The target is a bacterial envelope stress response protein of the Asp23/Gls24 family.

Here is its sequence: MAKYDFQRETRTPYSECYIVLESEVVVGRLDIHYADVVVHATLNVEETVTSDEIQDIIDDIEGQLLDAVGIVRQEIIIHVHQGRDLGVYTTSDFEGTNGGGFRFN

And here is our starting minibinder: SRLEELAALLEEAERLRNRIANNTKGLPEAIERAIERAAREGSSGELFTERELELIEAFIAKIPRLTRQYIETLKQIQ

Every structure and every effect on binding that follows is a computed estimate, not a measurement.

We begin with R15M+L55F, and the predicted result is a loss of affinity. In the starting design, our template, R15 forms a salt bridge with target D56, and L55 rests against target E47. The variant has no reliable bound structure. Methionine cannot keep that bridge, which may be the cost, though the bulkier F55 could contribute.

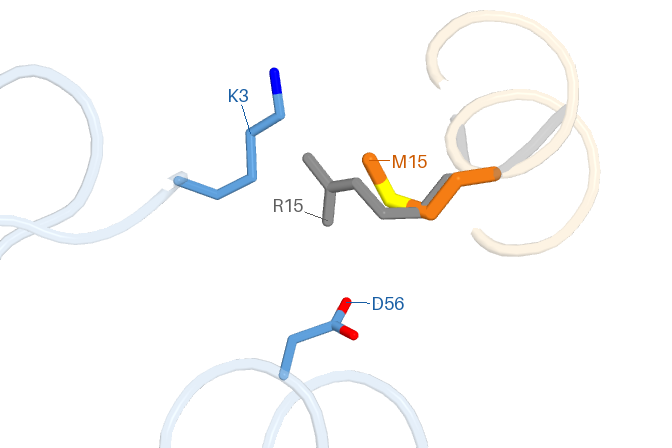
R15M is laid onto the template's pose, with the old side chain gray, the new one orange, and target K3 and D56 blue. Throughout, dashed lines are the polar contacts of just the one model drawn; the description keeps to bonds found in a majority of the models.

The G26A+L66I variant should bind more avidly than the template. Binder position 26 has no stable target contact before or after, and position 66 only grazes target E53 either way. The contacts don't explain the gain, though alanine may steady the first helix better than glycine. This becomes our template.

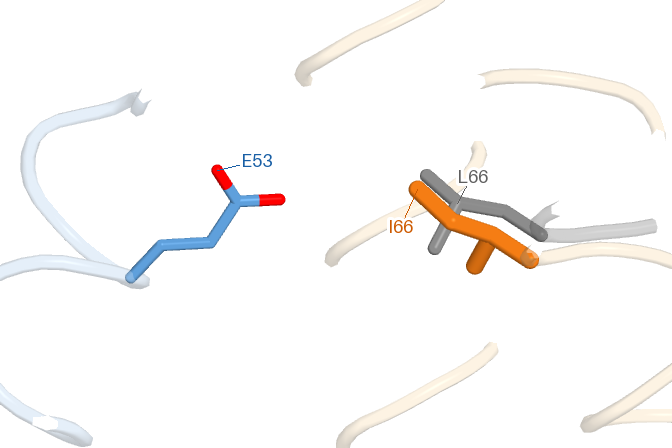
Here is L66I beside target E53.

If we introduce K62E+I66M, the target is expected to find a far looser partner. Binder K62 hydrogen-bonds to the backbone of target T48 and pairs with target E53, which I66 only brushes. The variant cannot be placed with confidence. Glutamate cannot donate that hydrogen bond and probably repels E53, but we can't separate its effect from the methionine's.

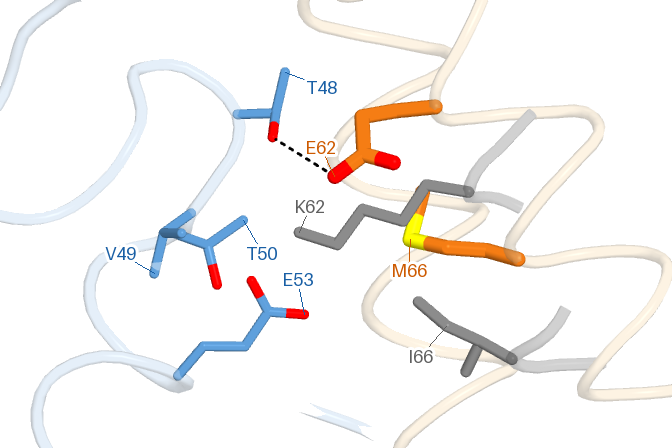
K62E+I66M appears with target T48, V49, T50 and E53.

Consider I56F+T67K. Relative to the template, predicted affinity rises. Both positions lie on the binder's second helix, and neither holds a target contact before or after, so the interface offers no direct explanation. We carry both replacements forward.

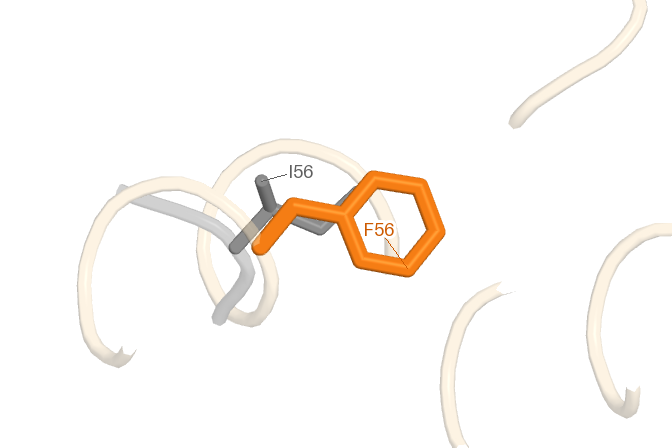
This is I56F, with no target residue near enough to draw.

For R15A+R19H, the prediction is a large loss. These arginines on the binder's first helix reach acidic target residues: R15 pairs with D56, and R19 with E22 and E53. No dependable complex emerges for the variant. Alanine is too short to reach, and histidine is mostly neutral, so the charge pairing is presumably gone.

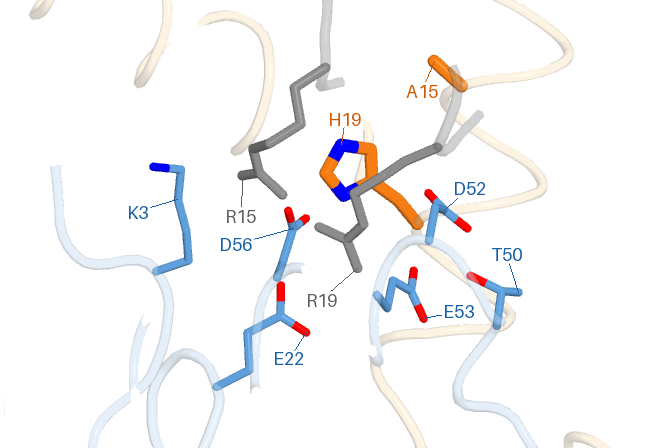
R15A+R19H is laid onto the template's pose near target K3, E22, E53 and D56.

The R19K+K62F variant should bind far less avidly than the template. Binder R19 and K62 converge on target E53 from different helices, and with both replaced the binding arrangement is uncertain. Lysine keeps the charge at 19 but lacks arginine's broad, forked tip. Phenylalanine at 62 offers neither a charge nor a donor for the target's T48 backbone. Either could matter.

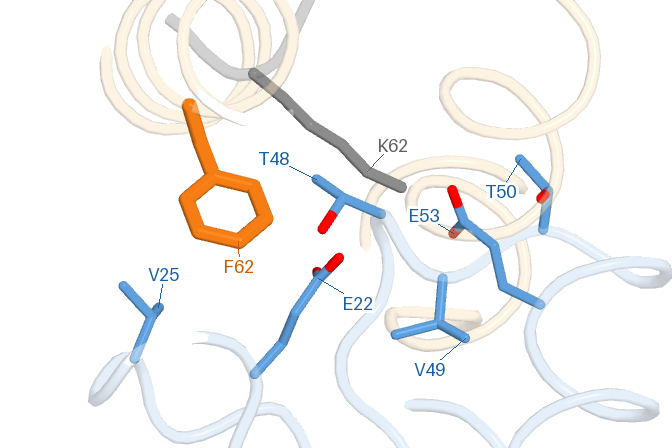
K62F is overlaid on the template's pose, with target residues including T48 and E53.

Put R15K+N23R into the binder, and the modelled partnership is much looser. In the template, R15 lies against target K3 and pairs with D56, while N23 hydrogen-bonds to target E53. Now K15 bridges to target D56 and D59, and R23 engages target E53 and the T48 backbone. But those were binder K62's partners. K62 moves to target E46 and a different hydrogen bond with T48, and binder E12 loses its bridge to target K3. New salt bridges, it seems, need not repay the ones they displace.

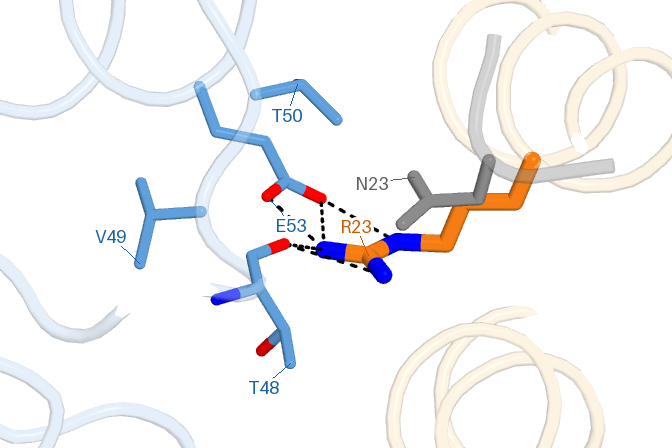
We see N23R with target T48, V49, T50 and E53.

Take E12D+R19A. Computed affinity falls sharply. Binder E12 pairs with target K3, and R19 with target E22 and E53, while the variant has no trustworthy placement. Aspartate keeps the charge with less reach, and alanine removes the charge altogether. Losing R19 is a plausible cause, though it isn't isolated here.

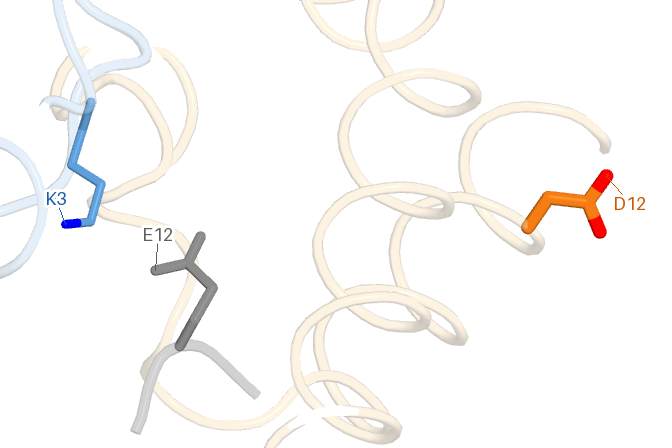
E12D is set onto the template's pose beside target K3.

With E12Q+N22D, the forecast is a large loss of affinity. Binder position 12 trades its salt bridge with target K3 for packing against target M1. Binder N22 packs against and hydrogen-bonds to target D52, whereas D22 puts a negative charge beside that acid. The shape hardly changes, but attraction probably turns into repulsion.

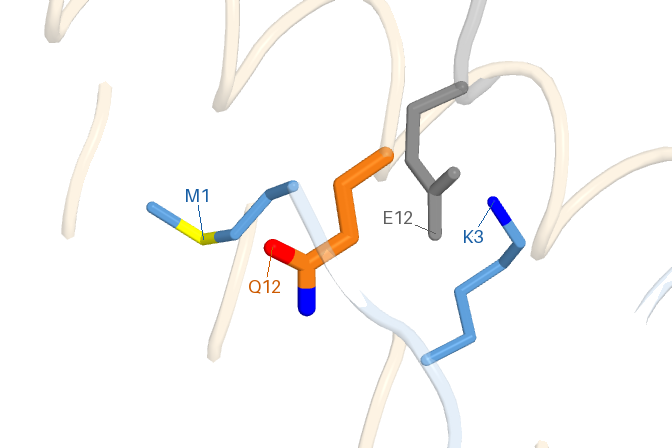
Here is E12Q with target M1 and K3.

The I66L+L74K variant should bind about as well as the template. Binder I66 skims target E53, leucine there skims E53 and E22, and position 74 has no lasting contact either way. Since this undoes L66I, it hints that G26A supplied the earlier gain, although L74K clouds the comparison. We keep the template.

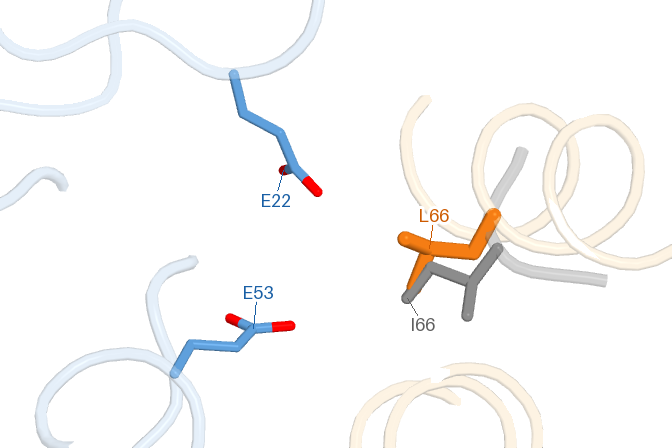
I66L appears near target E22 and E53.

If R51S+F59T goes in, the target should find a much looser partner. In the current template, R51 pairs with target E47, and F59 lies against target T48. Serine loses the first contact, and threonine hardly maintains the second. The binder shifts: its R33 now reaches target E47, its R19 reaches D56, and its N22 meets T50. Meanwhile, binder E12 and R15 let go of target K3, and R15 loses D56. The larger side chains may therefore help hold the whole binder in position.

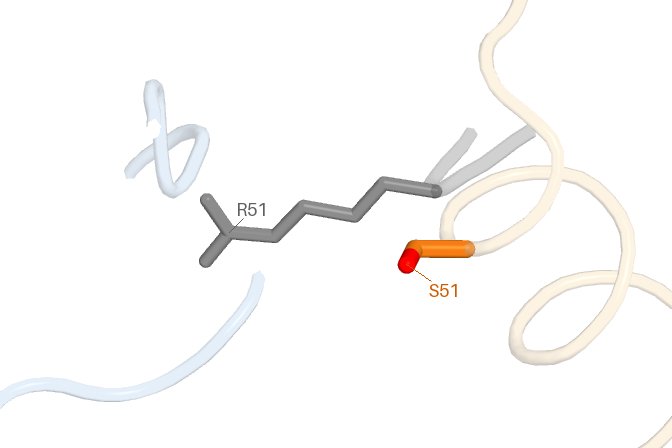
R51S is shown with the old binder laid onto the new pose and no target residue within drawing range.

Now consider R15E+R51H. Predicted affinity is greatly lowered. The template's arginines pair with target D56 and E47 respectively, and the variant yields no convincing complex. Glutamate would face an acid with its own negative charge, and histidine is probably too short and too weakly charged to replace R51.

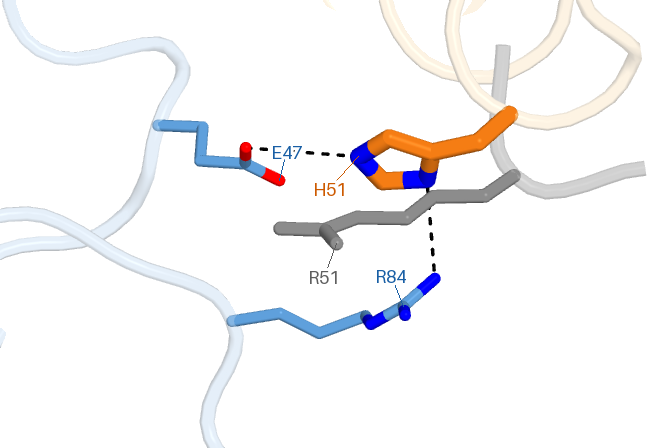
This is R51H with target E47 and R84.

F59W+R65E gives a large computed loss. Binder F59 rests on target T48, while R65 has no persistent contact in this template. The variant's contacts can't be assigned reliably. Tryptophan may be too bulky for the site, and glutamate adds negative charge near target E22, which R65 pairs with in the starting design.

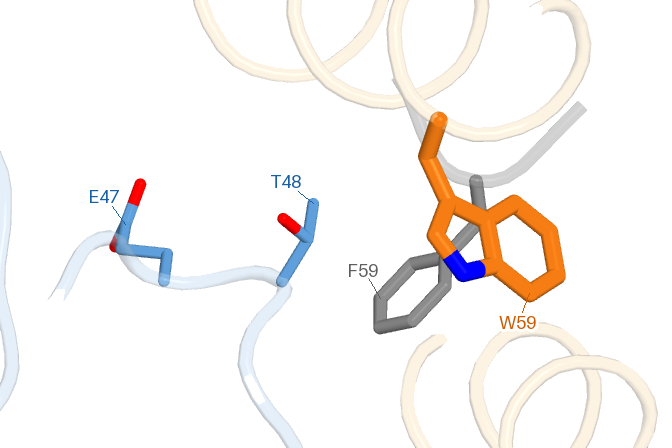
F59W is laid onto the template's pose by target E47 and T48.

We expect R15L+R65H to bind far less avidly than the template. Leucine could offer packing like that of R15 against target K3, but no salt bridge to target D56. Histidine at 65 removes no stable contact, yet it reduces the positive charge facing an acidic surface. With no credible bound structure, both explanations remain tentative.

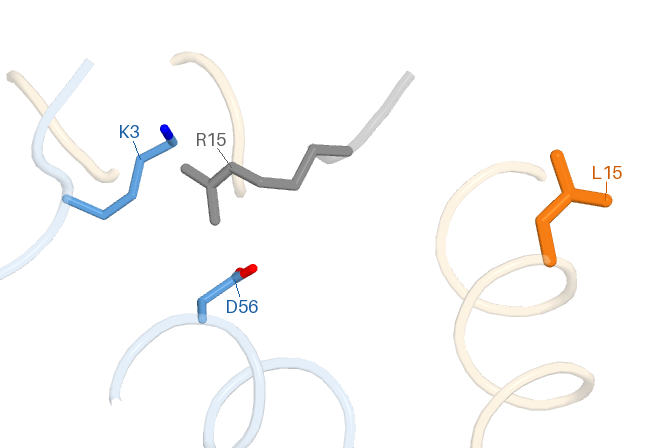
R15L is overlaid on the template's pose near target K3 and D56.

Build in N22I+I66F, and the binder is predicted to be a far looser partner. Isoleucine cannot reproduce the hydrogen bond from N22 to target D52, and phenylalanine may crowd target E53, which I66 only just reaches. The variant's placement is unresolved, but greasy groups would be poor company for these acids.

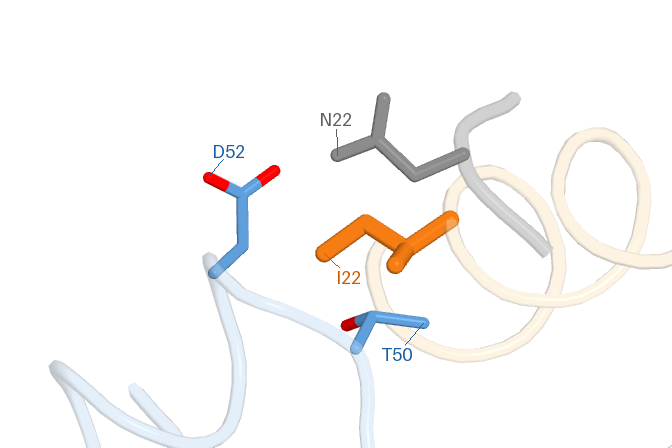
We see N22I beside target T50 and D52.

Consider P28A+A61E. Relative to the template, modelled affinity is raised. Neither binder position steadily touches the target, before or after. Elsewhere, binder R65 settles against target V25, and E12 loses its bridge to target K3. Removing a proline may regularize the first helix, but the contacts don't establish the cause. We keep both replacements.

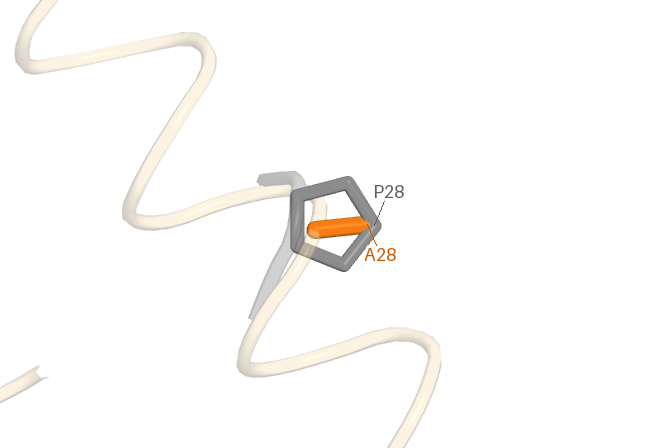
Here is P28A, with no target residue close enough to show.

For N23Y+K62M, the prediction is a large drop in affinity. Binder N23 and K62 both engage target E53, and K62 also bonds to the target's T48 backbone. No reliable pose is found for the variant. Methionine has roughly lysine's length without its charged tip, and tyrosine may be too large for asparagine's place.

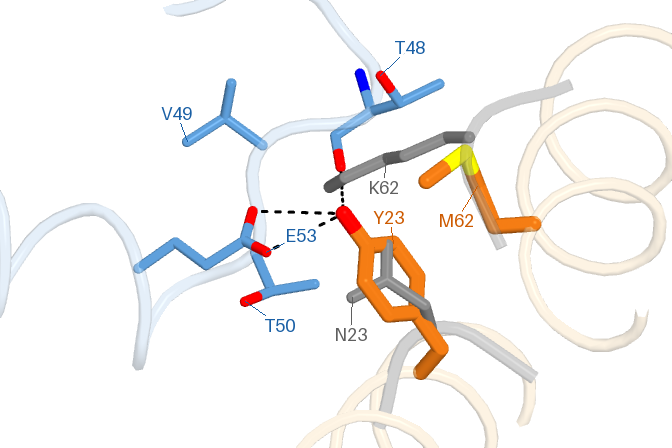
N23Y+K62M appears with target T48, V49, T50 and E53.

So the best design carries G26A+P28A+I56F+A61E+L66I+T67K. It has a confidently modelled interface and is predicted to bind far better than the start.

Its sequence is: SRLEELAALLEEAERLRNRIANNTKALAEAIERAIERAAREGSSGELFTERELELFEAFIEKIPRIKRQYIETLKQIQ

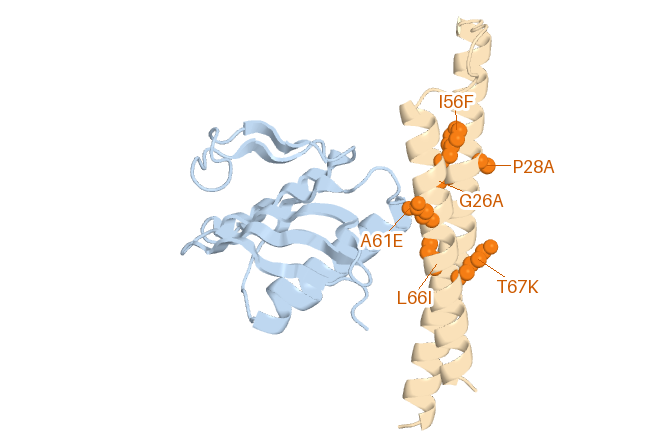
The whole final complex shows the target in pale blue, the binder in pale orange, and the side chains changed from the start as orange spheres.

What does this target want? The predictions favor positive charges and hydrogen-bond donors facing its acids. On the binder's first helix, that means arginine at 15 for target D56, arginine at 19 for target E22 and E53, and compact, neutral asparagines at 22 and 23 for target D52 and E53.

On the second helix, they favor lysine at 62 for target E53 and the T48 backbone, arginine at 51 for target E47, and leucine at 55 and phenylalanine at 59 to pack against target E47 and T48. Around these, binder E12, E54, R65 and Q69 meet target M1, R84, V25 and S23 respectively.

The predictions argue against removing those positive charges, placing acid against acid, or resizing the contact residues, even with the charge preserved. Because the replacements come in pairs, each residue's share remains an inference. All the predicted gains come from positions with little or no target contact, so the favored approach is to preserve the binding face and refine the helices that support it.